Engineer: The target is a tyrosine-protein phosphatase from Propionibacteriaceae: MLNVDGLLNLRDLGGTPTRDGAVVLPGRLWRSENQTLLEPSALAALQEAGLSDVIDLRSNFEAQNSPSPFVRRPGVTYHHHSYFAGDSDAAVLAKALPWEGKQQQIRTGDENADTYLDYVHERPDSVLAAVRAIAHAPGAALVHCAVGKDRTGFTVALALGAVGVADDLIVEDYARTTAVIWEVAQRLWQDPTYAHRTNAVTAEHLAARPESMRAVLGYLDAEHGGVAPLLRGLGWTDADQDALAAHLLGS

The starting nanobody, numbered sequentially along its chain, is: QWQLVESGGGLVQAGGSLRLSCTASGFTSPLDYVGWYRQTAGNEREWVAFITRSGRTKYADSVKGRFTISRDNAKNTVYLQMNSLKPEDTAVYYCATVIYILDLEDDYWGQGTPVTVSS

The predicted pose of the binder on its target:
């Protein structure tokens, strides 16, 4: 079982079955909260366990003000892919008024689900790059954001859905974060970057609700024909699909 | 703790120039995006210009050719050089930015610096 001191929301997606009877291999897809407070021995333990790639989905502001300990760490490839439109010169320049042009589209009516769908609408480049980084990792790919719930949960859902993991299992994994999320957030507030959010956030607001992920996956099924067709609409190729299947399932 | 502070406003004759400054206080790194806005009494704020971290710029049609936005990342300061000022440019000028923390968007606005252009 994958555990290191200082991470509460760390897990390996290995052992997750697909509809076709394959099983996600251990040591290929991990998820967690950010690692900025880890001791060097925990960083070494992750590498000894097979970590090869860190996929940091945090905003530019978060990554700049609380840099990942993996940015200059030998033996780990660090990937930074913010899911926010305001973090891309190209996206900002395409709009006259970035925050006035923020699209509050109701797609499912679930606030979290509609936020996750906005990641794809606003930053298809980053979403695609994150799943590609998983597909091409030589060892374990660790996907994370600040607390490991929203950006992380959506990206893990895309990777698992693309290789044929059933929706109920994706939803079940997403919802596991609720058990630890409040303690994760409280530790995170020791970081000055995050400390000012303590009054704005409750445990209820932080919960990883199954209905939110169910709404995302239902929307993708209805509007795109599933996760893989969604990704193909963004430019995901047959080679990308083969790489992801080889990485997660062993071919 | 994190705030934007404008300065440089004042009274100027039509055809004159002013340089506004927006200094980001408490931030440890340059902001990715800073915009200038202006507001006249009884109206909504209107966008004037913005600049990205890399220095790419955009301007509202009403100020294009007369105003120049620039930045000094070492000072974490953004400037708005306003030339050929017209009475219609009279407004309170605000700088603003957007940051993202914990999937939340935070808008930061300065307190504003008034500009009066007299005929």

Analyst: All structures and effects on binding here are computed predictions, not measurements.

Engineer: What does Thr28Ala/Val98Leu do to the starting binder?

Analyst: The modelled interface is about the same, so the start remains our reference, the best design so far. In CDR1, Ala28 gives up threonine's hydrogen bond to target Asn65. In CDR3, Leu98 loses valine's packing on target Trp99. Neither contact appears essential.

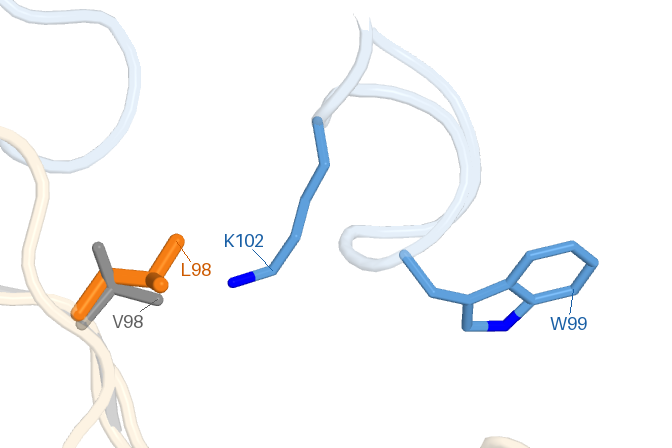
Val98Leu near target Trp99 and Lys102, with the old side chain gray, the new one orange and target residues blue. The close-ups each come from a single predicted structure, whose polar contacts are dashed; the text follows the consensus of the predictions, so the two can differ.

Engineer: How about Thr52Glu/Asp106Tyr?

Analyst: The modelled interface deteriorates sharply. In the reference, CDR2 Thr52 hydrogen-bonds to target Asp89, and CDR3 Asp106 forms a salt bridge with target Arg197. This design cannot be placed reliably, so its contacts are unknown. Putting an acid beside Asp89 and removing the salt bridge are both plausible costs.

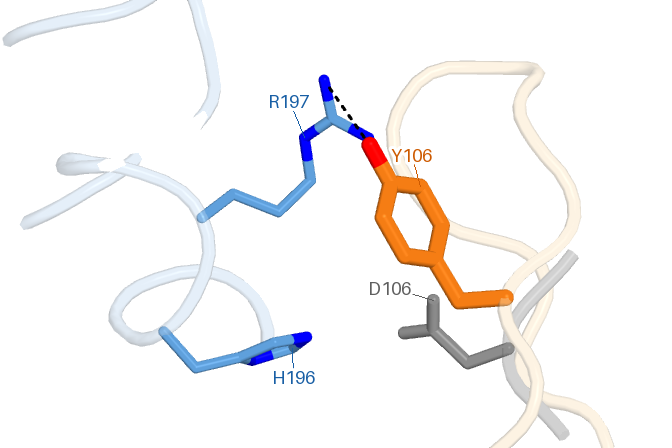
Asp106Tyr with target His196 and Arg197.

Engineer: What about Tyr100Lys/Leu104Glu, both in CDR3?

Analyst: The pair makes the modelled interface deteriorate. Lys100 keeps the backbone hydrogen bond to target Ser59 and packing on Phe84, but loses tyrosine's packing and hydrogen bond at Gly86. Glu104 still lies against target Arg197 and adds a salt bridge, which does not rescue the design.

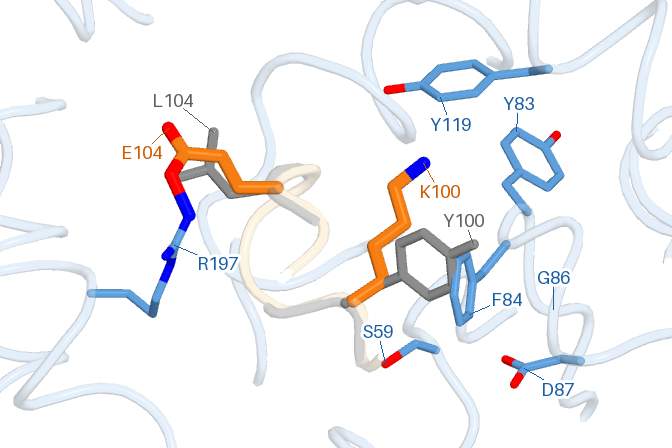
Tyr100Lys/Leu104Glu among target Ser59, Phe84, Gly86 and Arg197.

Engineer: And Tyr33Val/Tyr100Pro?

Analyst: Again the modelled interface deteriorates. In CDR1, the smaller Val33 retains target Pro98 and Trp99 but no longer reaches Val92. Pro100 contacts target Ser59 and Phe84 while losing Gly86, as lysine does. That shared loss casts suspicion on removing Tyr100, though neither design isolates it.

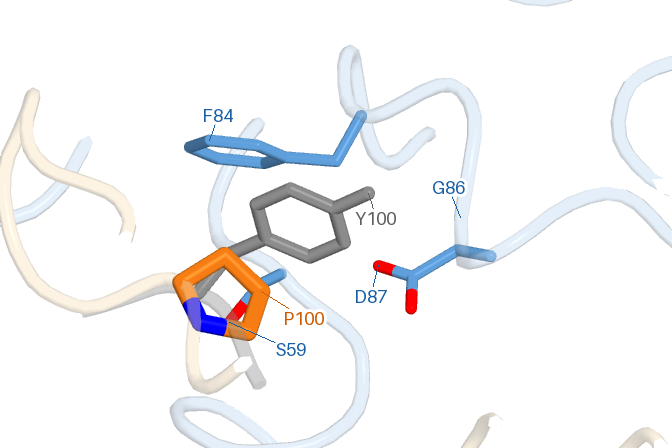
Tyr100Pro beside target Ser59, Phe84, Gly86 and Asp87.

Engineer: What happens with Ser29Ala/Arg56Lys?

Analyst: There is little change in the modelled interface, and the start stays the reference. CDR1 Ala29 trades a hydrogen bond to target Gln64 for simple packing. CDR2 Lys56 rests on target Leu93 as arginine does, preserving a long, positive side chain.

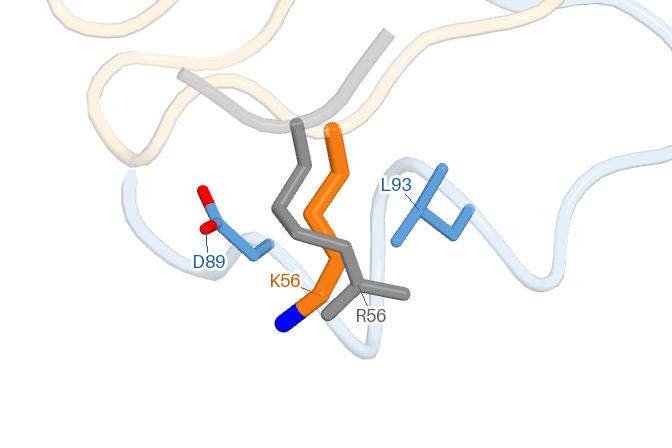
Arg56Lys near target Asp89 and Leu93.

Engineer: What does Leu104Phe do alone?

Analyst: The modelled interface improves, and this becomes the reference. Leucine packs only on target Arg197, whereas phenylalanine also reaches Ala200, Val201 and His205. The broad ring probably covers this patch more fully. Nearby, binder Leu102 gains a backbone hydrogen bond to target Arg151, while binder Asp103 stops packing on target Phe84 and Arg151.

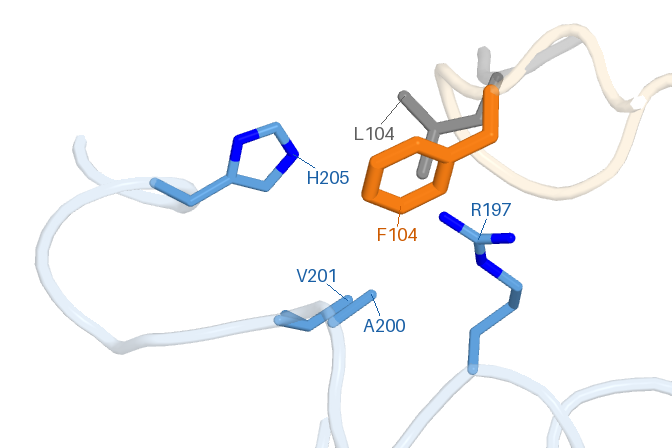
Leu104Phe with target Arg197, Ala200, Val201 and His205.

Engineer: How does Ile101Asn fare?

Analyst: With this CDR3 replacement, the modelled interface deteriorates. Isoleucine lies against target Phe61, Tyr194 and Arg197. Asparagine keeps both aromatic neighbours and hydrogen-bonds to the target's Thr193 backbone, but loses Arg197. One new bond probably cannot repay the cost of moving a polar amide from water into those surroundings.

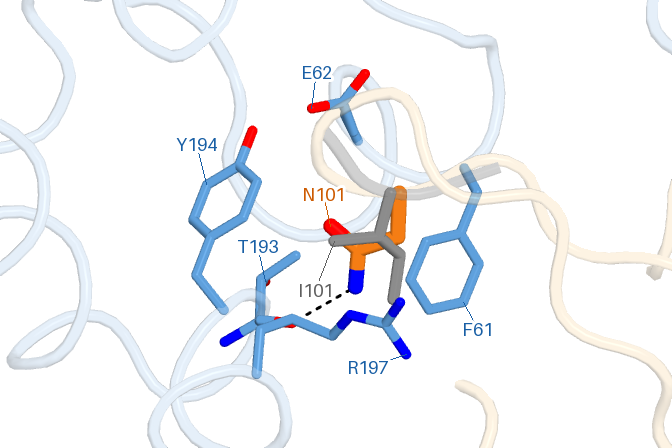
Ile101Asn among target Phe61, Thr193, Tyr194 and Arg197.

Engineer: And Tyr33Val/Phe104Arg?

Analyst: The modelled interface deteriorates here too. Val33 retains target Pro98 and Trp99 but loses Gly86 and Val92. Arg104 gives up the ring's contacts with target Ala200, Val201 and His205, and brings positive charge close to Arg197. Lost packing and repulsion could both contribute.

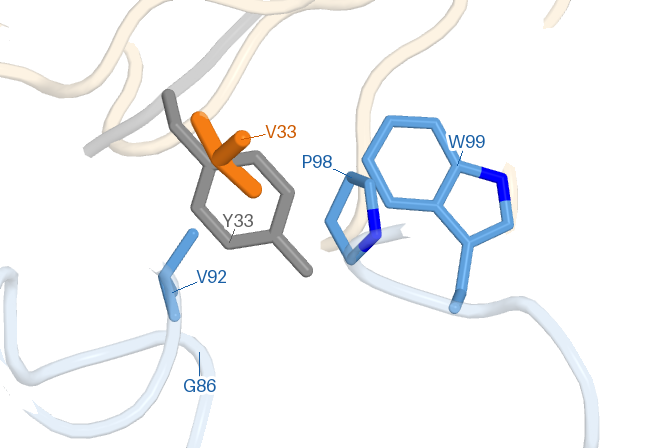
Tyr33Val near target Gly86, Val92, Pro98 and Trp99.

Engineer: What about Tyr100Met by itself?

Analyst: That is enough for the modelled interface to deteriorate. Methionine keeps target Ser59 and Phe84 and adds Arg151, but loses the packing and hydrogen bond at Gly86. Binder Tyr33 and Tyr37 also lose interactions with target Trp99. A flexible hydrophobic chain seems a poor substitute for tyrosine's ring and hydroxyl.

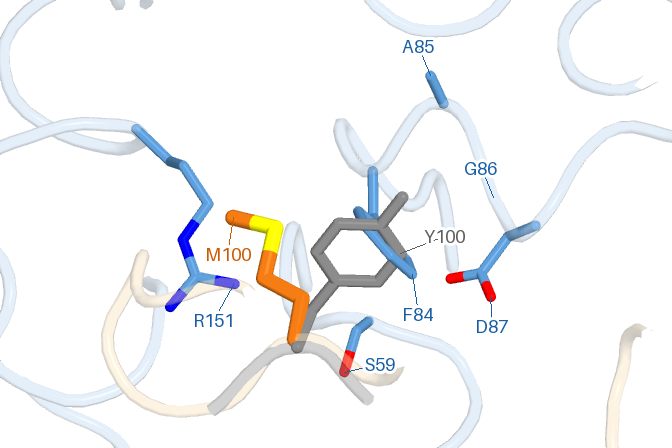
Tyr100Met with target Ser59, Phe84, Gly86 and Arg151.

Engineer: What comes of Asp103Asn/Glu105Arg in CDR3?

Analyst: The modelled interface improves, and both replacements join Phe104 in the reference. Binder Asp103 sits close to another negative charge, target Asp150. Neutral Asn103 instead hydrogen-bonds to target Asp150 and Tyr119 and packs on Thr115. Glu105 only grazes target Lys102, and Arg105 makes similarly faint contact with Lys95, Pro98 and Lys102. Relief of repulsion is an attractive explanation, but the two replacements cannot be credited separately.

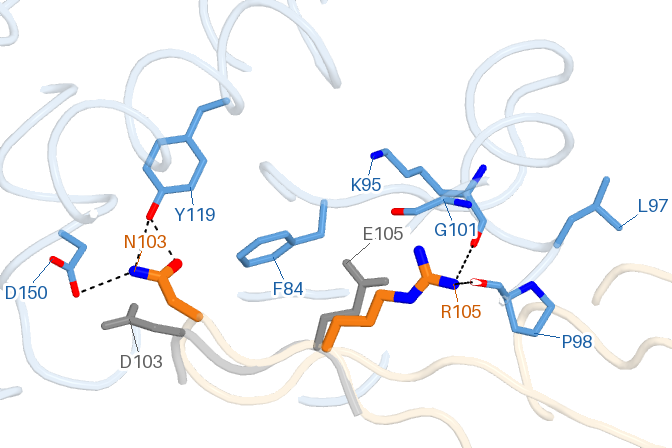
Asp103Asn/Glu105Arg among target Lys95, Pro98, Tyr119 and Asp150.

Engineer: How does Asp32Asn/Tyr33Val compare with that reference?

Analyst: The modelled interface holds roughly level, so neither is kept. In CDR1, Asn32 preserves the hydrogen bond to target Asn60 and adds one to Asp87. Val33 exchanges tyrosine's contact with target Ala96 for Val92 and Trp99. Losses elsewhere, including binder Arg56's salt bridge to target Asp89, may offset these gains.

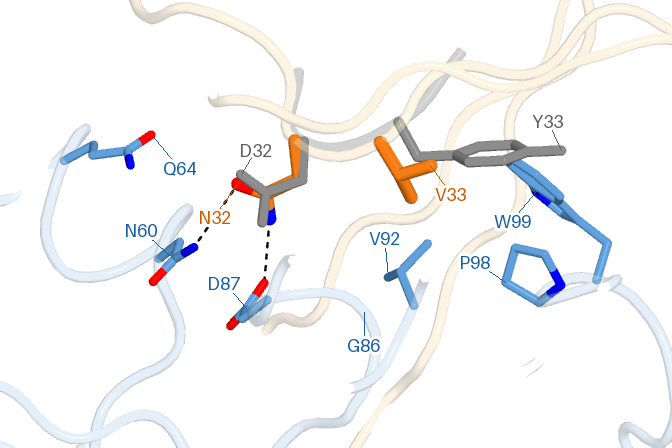
Asp32Asn/Tyr33Val with target Asn60, Asp87, Val92 and Trp99.

Engineer: And Arg105Phe?

Analyst: It makes the modelled interface deteriorate. Phenylalanine packs against target Trp99 and Lys102, where arginine only skims the surface, so the direct contacts do not explain the result. Losing a positive charge on an acid-rich target might matter.

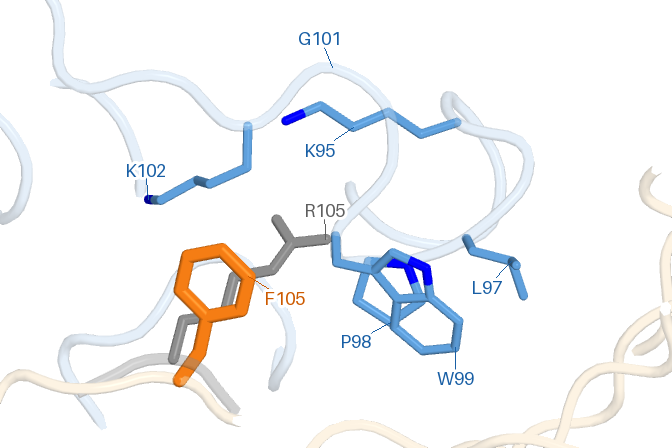
Arg105Phe near target Lys95, Pro98, Trp99 and Lys102.

Engineer: What does Tyr100Ile do?

Analyst: The modelled interface deteriorates. Isoleucine maintains the backbone hydrogen bond to target Ser59 and packing on Phe84, but loses Ala85. Tyrosine has no hydrogen bond to target Gly86 in this reference, so its advantage probably involves the ring's shape and reach as well.

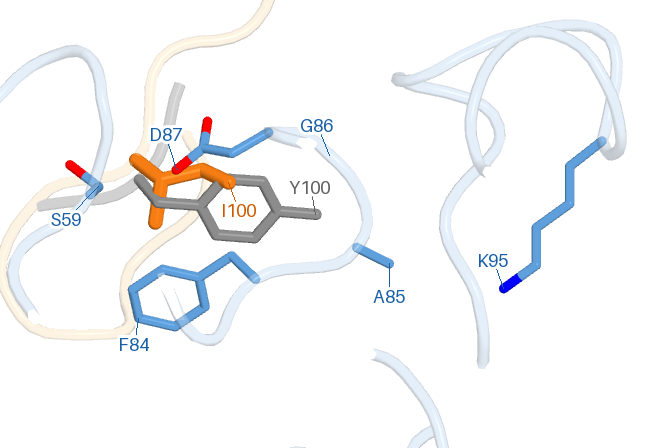
Tyr100Ile beside target Ser59, Phe84, Ala85 and Gly86.

Engineer: How about Arg56Tyr/Ile101His?

Analyst: The deterioration in the modelled interface is large. Tyr56 rests on target Leu93, giving up arginine's salt bridge to Asp89. His101 keeps target Tyr194 but leaves Phe61, meeting Glu62, His196 and Arg197 instead. As with asparagine, a more polar residue may suit position 101 poorly, though either replacement could contribute.

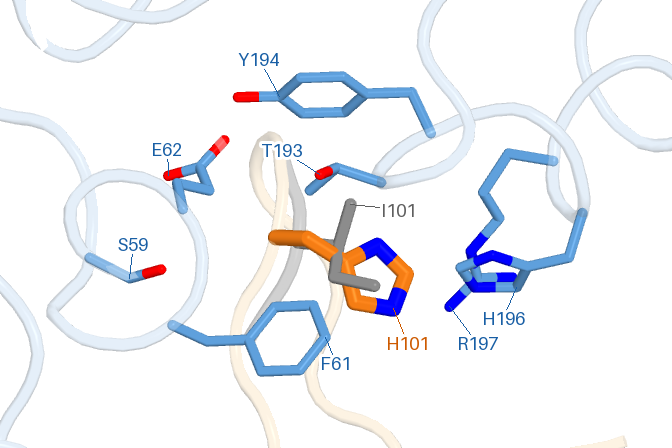
Ile101His among target Phe61, Glu62, Tyr194, His196 and Arg197.

Engineer: And Arg56Tyr/Phe104Tyr?

Analyst: The modelled interface is essentially unchanged, and the reference stands. Tyr104 covers target Arg197 and Val201 just as phenylalanine does. Tyr56 lacks the salt bridge but packs against target Asp89 and Leu93. Its tolerance here points toward His101 as the main liability in the previous design.

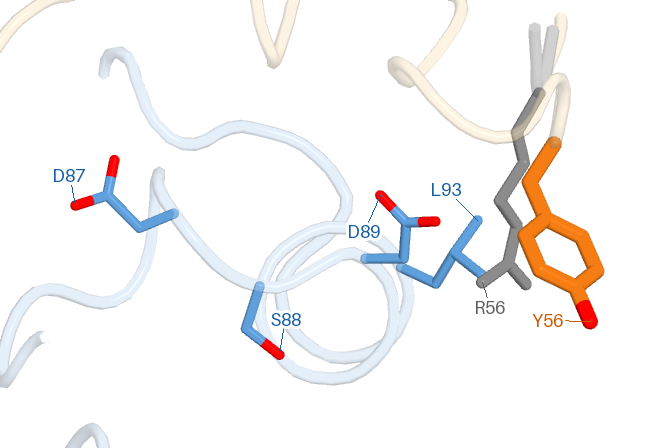
Arg56Tyr near target Asp87, Ser88, Asp89 and Leu93.

Engineer: What happens with Tyr33Val/Val98Phe?

Analyst: The modelled interface improves, and both replacements enter the reference. Binder Val98 hardly reaches target Lys95, whereas Phe98 packs against target Gly86, Pro98 and Trp99. Val33 contacts target Val92 and Trp99 in place of tyrosine's Ala96. Shrinking one side chain may make room for the other's ring. Earlier designs containing Val33 bring no gain, but Phe98 never appears alone, so the credit belongs to the pair.

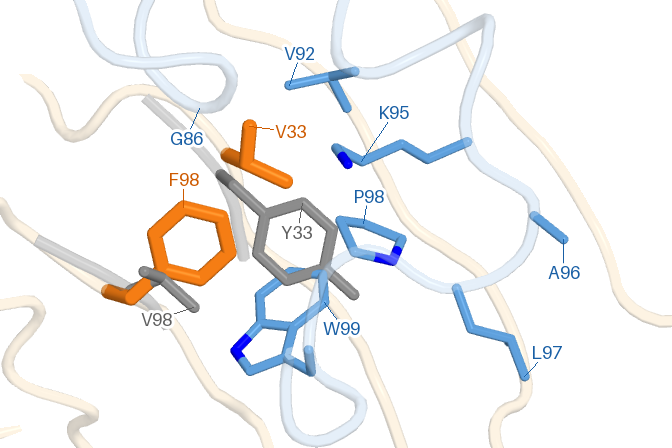
Tyr33Val/Val98Phe with target Gly86, Val92, Ala96, Pro98 and Trp99.

Engineer: Which design is best overall?

Analyst: The one carrying Tyr33Val/Val98Phe/Asp103Asn/Leu104Phe/Glu105Arg. Its modelled interface improves greatly over the start and is predicted with confidence. Its sequence is: QWQLVESGGGLVQAGGSLRLSCTASGFTSPLDVVGWYRQTAGNEREWVAFITRSGRTKYADSVKGRFTISRDNAKNTVYLQMNSLKPEDTAVYYCATFIYILNFRDDYWGQGTPVTVSS

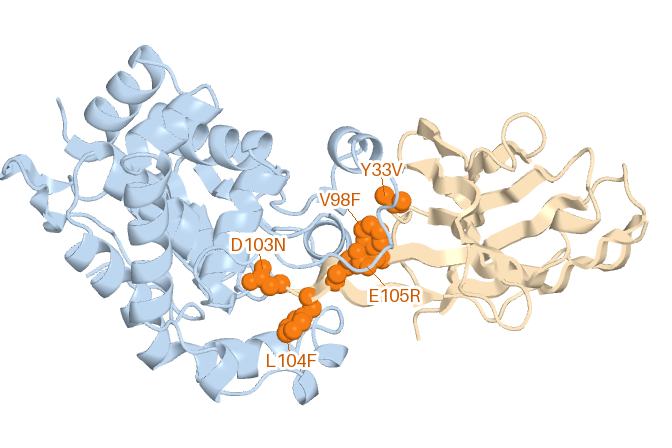
The whole final complex, with the target pale blue, the binder pale orange and side chains that differ from the start as orange spheres.

Engineer: What does this target want from a binder?

Analyst: The predictions favor an interface centred on CDR3. They prefer tyrosine at binder position 100, along target Phe84 to Asp87, and hydrophobic isoleucine at 101, against target Phe61 and Tyr194. At 104 they favor an aromatic ring, phenylalanine or apparently tyrosine, over target Arg197 and Val201.

Two pairs are favored as units. One is neutral Asn103, bonding to target Tyr119 and Asp150, with Arg105, which in the final model bonds to the backbone of target Pro98 and Trp99. The other is small Val33 with aromatic Phe98, around target Trp99. Binder Thr52 and Asp106 are worth retaining for their polar contacts with target Asp89 and Arg197, although they are only tested together. Binder positions 28, 29, 32 and 56 seem more tolerant.

The predictions argue against removing the ring at 100, putting polar residues at 101, or exchanging Arg105 for phenylalanine. Less directly, they disfavor charged residues at 104 and acids beside target Asp89 or Asp150.